Mutations in a minibinder designed against SepF

The target is the cell division protein SepF, or possibly one domain of it, from an unclassified member of Candidatus Altiarchaeales. Its site combines a long, loop-rich N-terminal segment, a hydrophobic strand surface and a basic C-terminal tail.

Target sequence: MGVLDIFSGGKPGREEEIDINEFLEGISHVDEDTAKAWVEVMKLERAEDVDSITSKLEANNIVVIDISPMLKNKEGIKKSVMELKKVCLEIDGDIGRVSSHQIIAVPEGMRVRKS

Starting binder sequence: SSSIADNIKSLRARYDEDKDGNDELTFTVTYKSGKKAEVTFIFEPEKKDKDGKKKEPKILGIDFSFSDDGDFTLLLVLALNFFLAFLSKRN

Modelled complex:
């Protein structure tokens, strides 16, 4: 079963509307403990949270980081983001800005492409 | 959950193939406010090698077309977790 089986016979360029409730139900049916990776949502509330984020990246997870708890601490944000950039470089992953409040960090072999 | 559905008007998905033969899955959410967010996952096509069957597609990247809103996180989490769990189940 390939990626194309997710959509109606894999016809390129064809957009399909997904029933939101069926989508959410489908997620609950496939969230077995055999998943190799997850997208984690984590908050950056203090400097030590970088260690927790790093652990998730090393476990091959994508991490969406909510920096809104530290918006009033620009120095702390800069320091933590610099550490996250260093981690991502070391593991051959990537990091990118998603919004004014959110950063995405991806594990080894992935890139954040922003056109 | 009902809180997830409260802000979303519709969710759409589209498969595409880029010039290099990589698969692209694009999820587009339209919020009840009328705003839209879009995320595209790019990954290598399924390698149907002999019986190597384990051909876990490699995710090459993630592309965004939406710049600011808290609701983007929900779409990204749901779509990615569904996709990643789905891929894991195929192996």
């Amino acid at each position: 079963m390939g990626v194309l089986d997710i959509f109606s016979g894999g016809k390129p360029g064809r957009e399909e509307e997904i029933d939101i409730n069926e989508f959410l139900e489908g997620i609950s049916h496939v969230d077995e403990d055999t998943a190799k990776a997850w997208v984690e949502v984590m908050k950056l509330e203090r400097a030590e949270d970088v260690d927790s984020i790093t652990s998730k990246l090393e476990a091959n997870n994508i991490v969406v980081i909510d920096i809104s708890p530290m918006l009033k601490n620009k120095e702390g944000i800069k320091k933590s983001v610099m550490e996250l950039k260093k981690v991502c470089l070391e593991i051959d992953g990537d990091i990118g800005r998603v919004s004014s409040h959110q950063i995405i960090a991806v594990p080894e072999g992935m890139r954040v492409r922003k056109s | 959950s009902s809180s997830i559905a409260d802000n979303i008007k519709s969710l759409r998905a589209r498969y595409d193939e880029d010039k290099d033969g990589n698969d692209e899955l694009t999820f587009t959410v339209t919020y009840k406010s009328g705003k839209k967010a879009e995320v595209t996952f790019i990954f290598e096509p399924e390698k149907k090698d002999k019986d190597g069957k384990k051909k876990e597609p490699k995710i090459l990247g993630i592309d965004f077309s939406f710049s600011d809103d808290g609701d983007f996180t929900l779409l990204l989490v749901l779509a990615l977790n569904f996709f990643l769990a789905f891929l894991s189940k195929r192996n």

The 91-residue binder lays strand 1 along target Gly13 to Ile18 and strand 4 along target Arg111 to Arg113, while its helix meets the target's strands and helices. All structures and effects are computed, not measured, and come from comparing predicted interfaces. Each round is judged against the reference, the best design up to that point.

Round 1 combines Tyr15Phe, Glu46Asp and Phe82Tyr. In strand 1, Tyr15 touches target Leu4, Gly10 and Pro12; loop residue Glu46 grazes the target's N-terminus; and helical Phe82 meets target Phe23, Gly26, Ile27 and Val30. The set is predicted to strengthen binding and becomes the reference. Phe15 keeps target Leu4 and Pro12 and adds a backbone hydrogen bond to target Arg14, Asp46 bonds to the backbone of target Gly2, and Tyr82 retains target Ile27 and Val30. The new bonds may help, but no mutation can be credited alone.

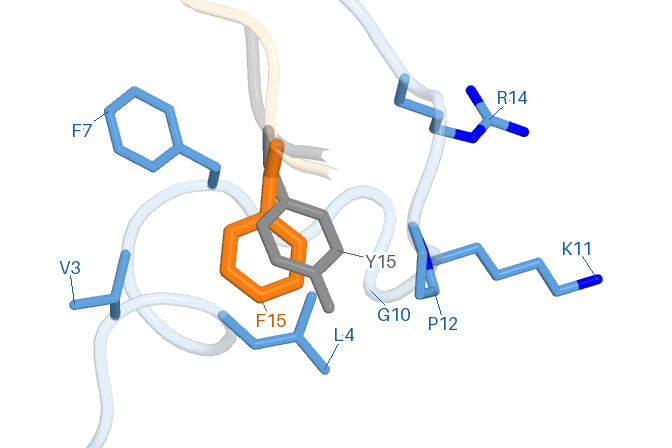
Tyr15Phe near target Leu4, Pro12 and Arg14, with the old side chain gray, the new one orange and target residues blue. Here and below, any dashes link polar atoms that lie close in one sampled model; a bond that most other predictions lack is treated as absent in the text.

Round 2 tests Phe66Tyr, at a loop residue resting against target Val98. It is predicted to be tolerated, and the reference is unchanged. Tyrosine keeps that contact and also reaches target Ser99, suggesting that the ring does the work and the hydroxyl adds little.

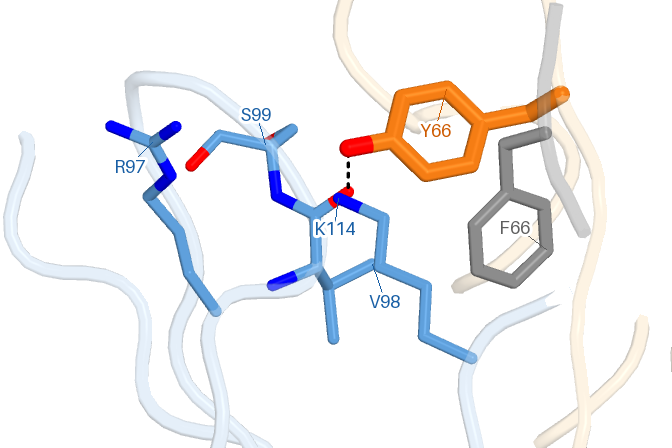
Phe66Tyr beside target Val98 and Ser99.

Round 3 introduces Asp69Glu in the same loop, where the aspartate has no persistent contact with the target. Predicted binding is essentially unchanged, and the mutation is not kept. Glutamate preserves the charge and likewise finds no partner.

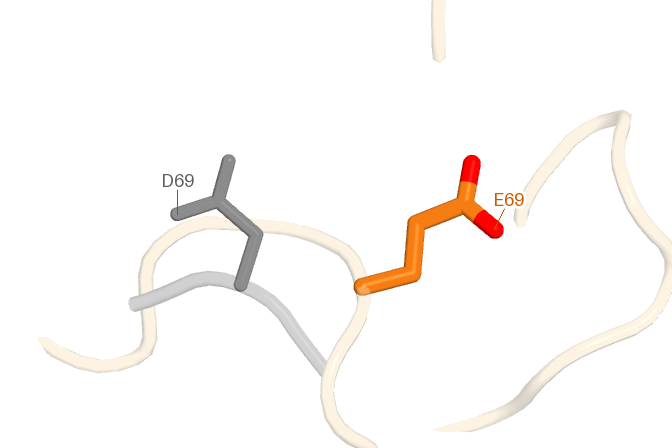
Asp69Glu, with the old binder laid onto the new pose and no target residue close enough to draw.

In round 4, Arg14Phe replaces a strand 1 residue that lies against target Glu15. The change is predicted to be neutral and is set aside. The ring spans target Gly13, Arg14 and Glu15, while binder Phe64 loses target Ile104 and binder Asn81 loses its bond to the backbone of target Val39. A positive charge appears dispensable here.

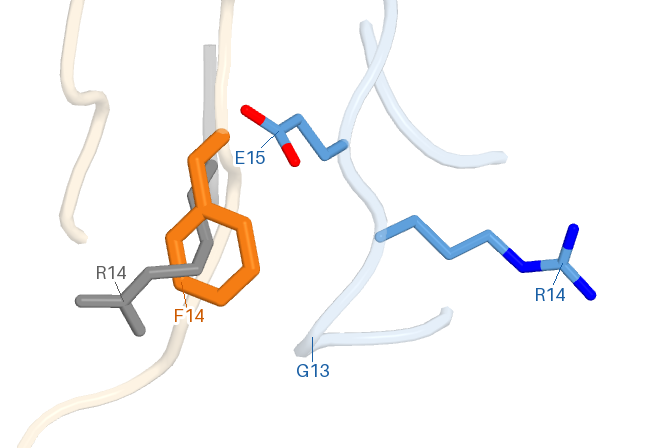
Arg14Phe alongside target Gly13, Arg14 and Glu15.

Round 5 makes Phe43Glu in strand 3, where the phenylalanine touches target Val3. This is predicted to weaken binding, so the reference stands. The variant cannot be placed reliably on the target. A carboxylate is a poor partner for valine, and losing the ring may also disturb the binder's own packing.

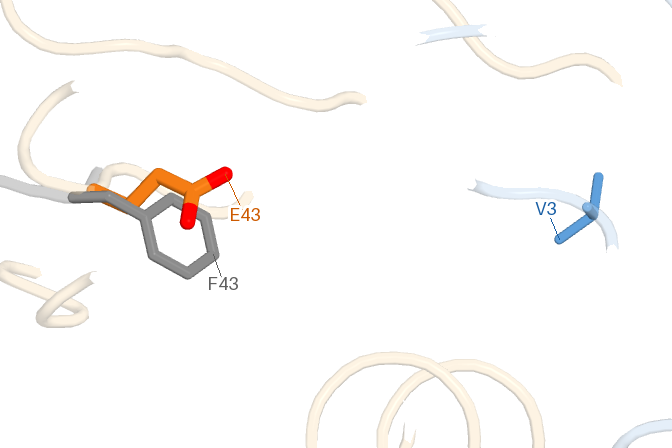
Phe43Glu next to target Val3.

Round 6 brings together Phe15Trp, Phe41Leu and Asn81Glu. Phe15 contacts target Leu4 and Pro12, Phe41 in strand 3 only brushes target Ile62, and helical Asn81 bonds to the backbone of target Trp38 and Val39. The variant is predicted to bind more tightly and becomes the reference. The binding geometry shifts: Trp15 lies against target Phe7 and Pro12, Glu81 moves to target Ile27, Leu41 has no lasting contact, and binder Leu25 and Phe43 leave target Val3. The larger indole may suit the nonpolar N-terminal residues, although its effect cannot be separated from the rest.

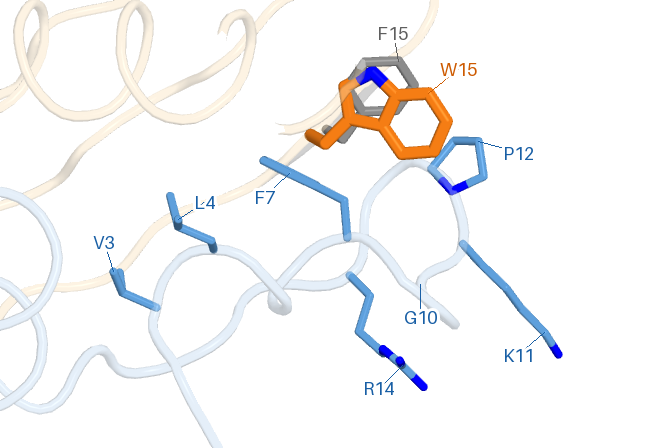
Phe15Trp among target Leu4, Phe7 and Pro12.

Round 7 combines Ala13Thr, Thr73Ala and Leu76Lys. Ala13 pairs with the backbone of target Glu16 and touches target Ile18. In the helix, Thr73 contacts target Val41 and bonds to target Gln102, and Leu76 lies at the edge of target Val64 and Ile104. The combination is predicted to be severely damaging and is discarded. No dependable arrangement of the complex emerges. Crowding at position 13, the lost threonine hydroxyl and a charge near hydrophobic strands are all plausible causes.

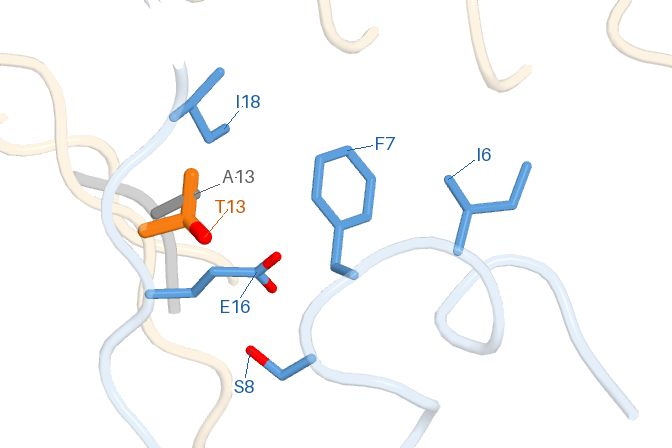
Ala13Thr near target Phe7, Glu16 and Ile18.

Round 8 tests Ile59Glu, Leu80Thr and Ser88Gly. Loop residue Ile59 leans on target Met110, helical Leu80 covers target Val39, and Ser88, further along the helix, has no regular partner. Together they are predicted to destabilize the complex greatly, and none is retained. The binder's position becomes uncertain. Two hydrophobic contact residues turn polar, and both threonine and glycine favor helices less than the residues they replace, so packing and fold may both suffer.

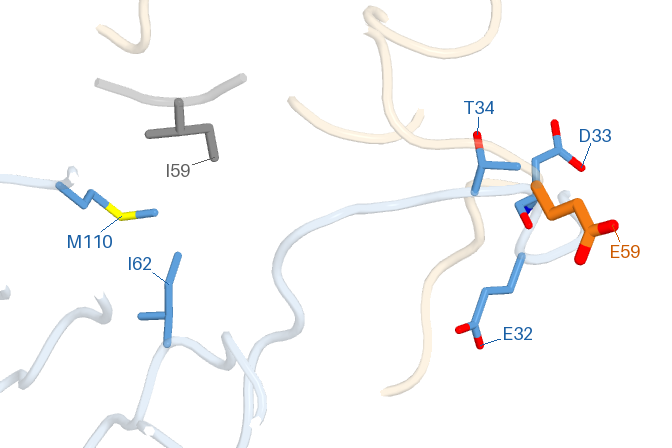
Ile59Glu near target Ile62 and Met110, with the variant laid onto the earlier design's pose.

In round 9, Phe86Met alters a helix residue that contacts target Phe7. The mutation is predicted to be tolerated without benefit, so phenylalanine stays. Methionine reaches target Val3, Ile6 and Phe7, while binder Phe64 loses its backbone bond to target Arg113. A flexible hydrophobic chain seems able to stand in for the ring.

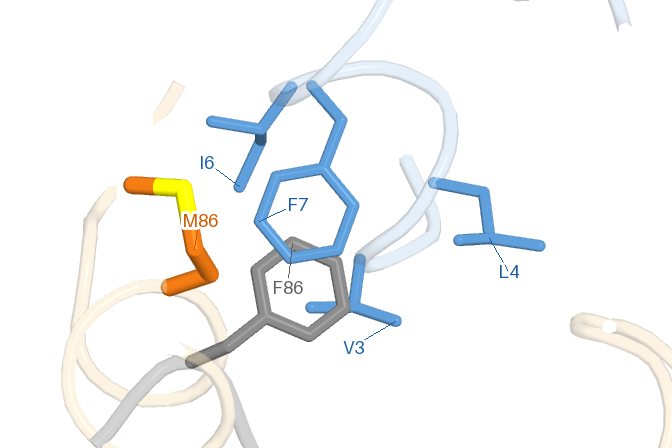
Phe86Met facing target Val3, Ile6 and Phe7.

Round 10 places Ile62Pro in strand 4. Binder Ile62 touches target Ile62 and forms backbone hydrogen bonds with target Arg111 and Arg113. The substitution is predicted to diminish binding sharply and is rejected. The model yields no trustworthy docking. Proline lacks an amide hydrogen and constrains the backbone, so it probably breaks the pairing of this strand with the target's tail.

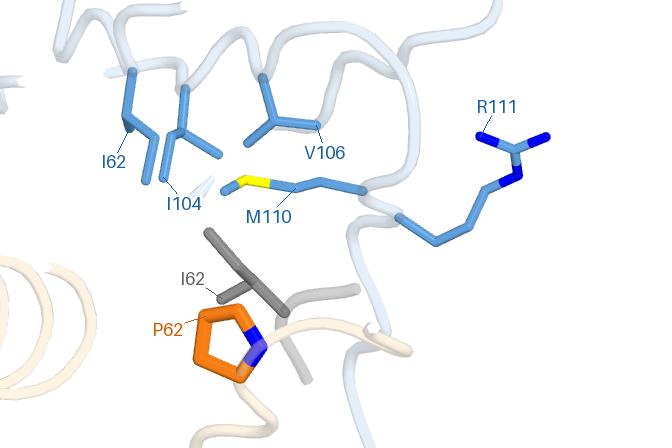
Ile62Pro near target Ile62, Met110 and Arg111.

Round 11 returns to Asp69Glu, now on the reference from round 6, where Asp69 still has no stable target contact. Here it is predicted to be advantageous and is carried forward. Glu69 gains no partner, and binder Phe64 loses its interactions with target Arg113 and Lys114. The contacts do not explain the gain, and the neutral result in round 3 suggests dependence on background or variability in the prediction.

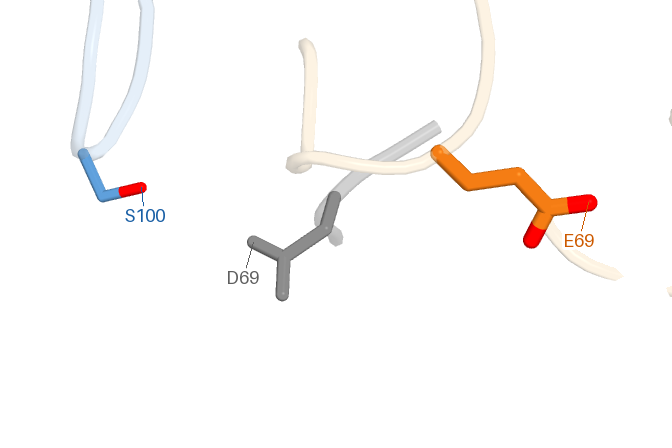
Asp69Glu with target Ser100 nearby.

Round 12 introduces Gly61Glu in strand 4, where the glycine makes only marginal contact with target Met110 and Arg111. It is predicted to boost binding and joins the reference. Glu61 lies along target Arg111, and binder Phe64 leaves target Val112 but recovers target Lys114 and its backbone bond to target Arg113. An acidic side chain complements this basic tail, and replacing glycine probably steadies the strand.

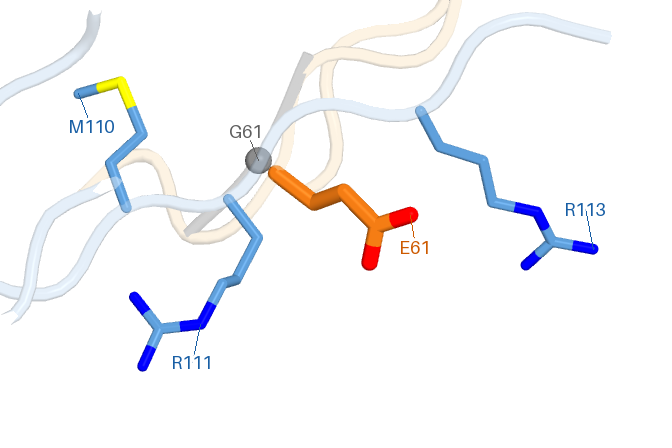
Gly61Glu beside target Met110, Arg111 and Arg113.

Round 13 combines Leu11Met, Arg14Lys and Leu76Lys. Leu11 pairs with the backbone of target Ile18 and touches target Ile20, binder Arg14 contacts target Gly13 and Glu15, and Leu76 now rests on target Val39. The variant is predicted to bind far more weakly and is dropped. Its placement on the target is unresolved. The strand 1 changes are conservative and Leu76Lys is shared with round 7, making a buried lysine the leading suspect, although it is never tested alone.

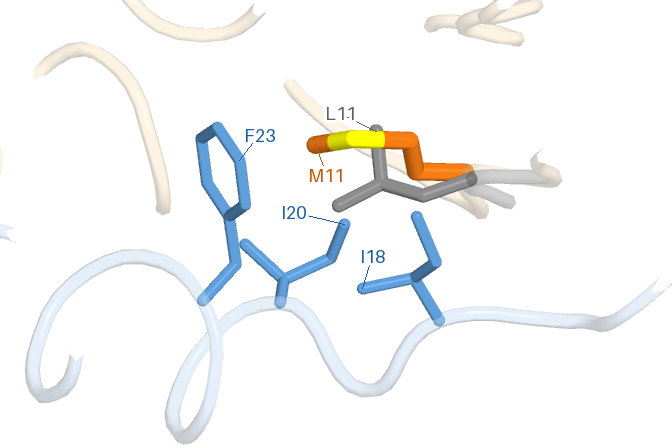
Leu11Met near target Ile18, Ile20 and Phe23.

Round 14 tests Ser10Lys, Phe66Tyr and Leu74Asp. Ser10 in strand 1 just reaches target Glu17, Phe66 contacts target Val98, and helical Leu74 makes no consistent contact. The set is predicted to stabilize the complex and becomes the reference. Lys10 lies against target Glu17, Tyr66 keeps target Val98, and Asp74 stays clear of the target. Elsewhere, binder Ala5 gains target Ile20 and binder Glu81 gains target Phe23. Lysine plausibly suits the acidic stretch, and Phe66Tyr was neutral in round 2, but the individual contributions remain unknown.

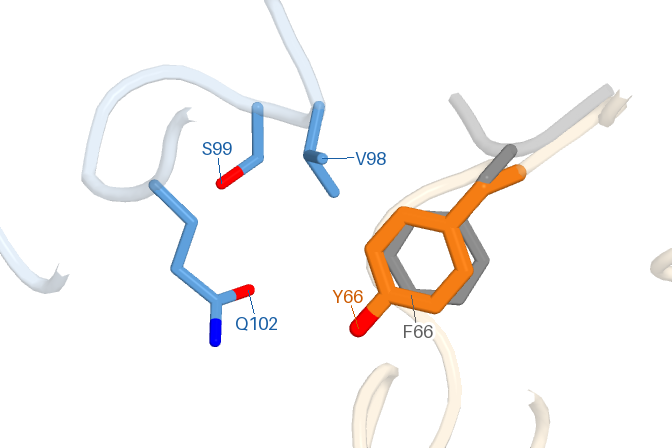
Phe66Tyr near target Val98, Ser99 and Gln102.

Round 15 makes Asn7Gln, at a loop position with no sustained target contact. It is predicted to be damaging, and asparagine is kept. Gln7 has no partner either, but binder Ala5, Val77 and Leu80 lose target Ile20, Lys36 and Ala35, respectively. The effect appears indirect, perhaps through the shape of the loop.

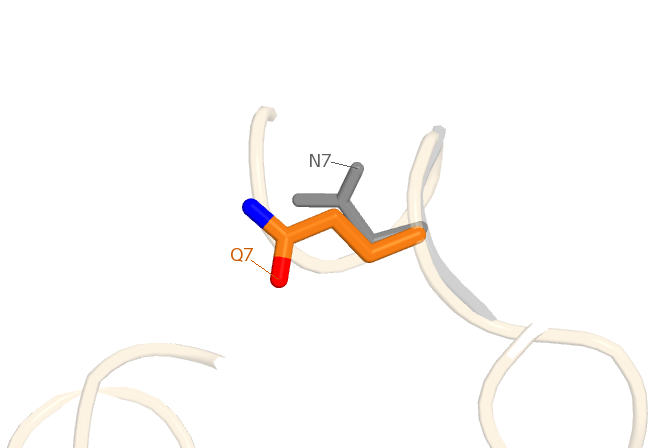
Asn7Gln, with no target residue close enough to draw.

In round 16, Arg90Leu changes the end of the helix, where the arginine has no enduring contact in the reference. The mutation is predicted to weaken binding and is not adopted. Leu90 only skims target Val3, and the binder shifts. Binder Leu11 trades target Ile20 for Phe23, while binder Ala5 loses target Ile20 and binder Phe64 loses target Ile104. New contacts elsewhere apparently do not offset these losses.

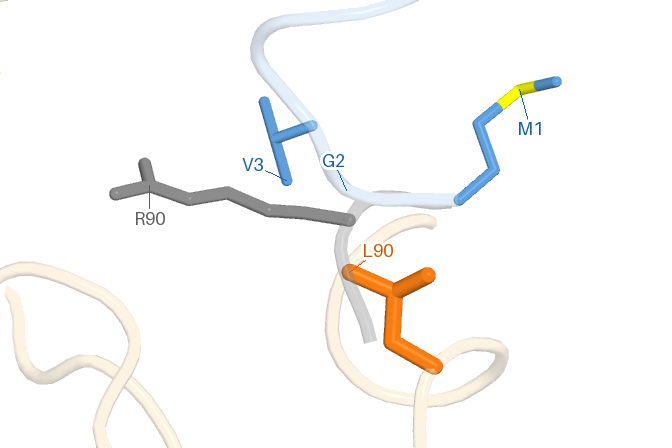
Arg90Leu near target Met1, Gly2 and Val3, with the old binder laid onto the new pose.

The best design is the reference from round 14, which is predicted to bind far more tightly than the start and has a confidently modelled interface. It carries Ser10Lys, Tyr15Trp, Phe41Leu, Glu46Asp, Gly61Glu, Phe66Tyr, Asp69Glu, Leu74Asp, Asn81Glu and Phe82Tyr.

Final binder sequence: SSSIADNIKKLRARWDEDKDGNDELTFTVTYKSGKKAEVTLIFEPDKKDKDGKKKEPKILEIDFSYSDEGDFTDLLVLALEYFLAFLSKRN

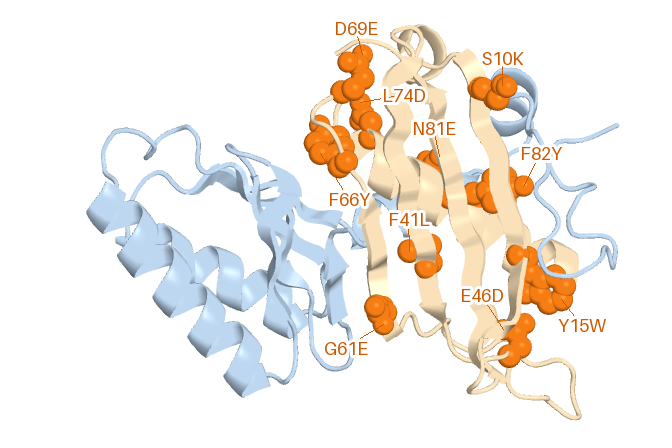
The final complex, with the target pale blue, the binder pale orange and side chains that differ from the start as orange spheres.

The predictions favor a binder that pairs with both ends of this target and covers the hydrophobic surface between them. Strand 1 bonds to the backbone of target Gly13, Glu16 and Ile18, with leucine at binder position 11 against target Ile18 and Ile20 and a large aromatic at 15 against target Pro12. Lysine at 10 fits beside target Glu17, whereas position 14 need not be charged. Strand 4 needs an intact backbone at positions 60, 62 and 64 to pair with target Arg111, Arg113 and Ser115. Glutamate is favored at 61, where it forms a salt bridge with target Arg113 in the final model.

The remaining interface is largely nonpolar. Binder Ile59 and Ile62 cover target Met110, aromatics at 64, 66 and 72 meet target Val98, and Leu76, Val77 and Leu80 lie over target Trp38 and Val39. Binder Tyr82 contacts target Phe7 and Phe23, and position 86 accepts either phenylalanine or methionine. The predictions disfavor proline at 62 and glutamate at 43 and, on the weaker evidence of combined mutations, charged or polar residues at 59, 76 and 80. They also favor keeping Asn7 and Arg90, even though neither touches the target consistently.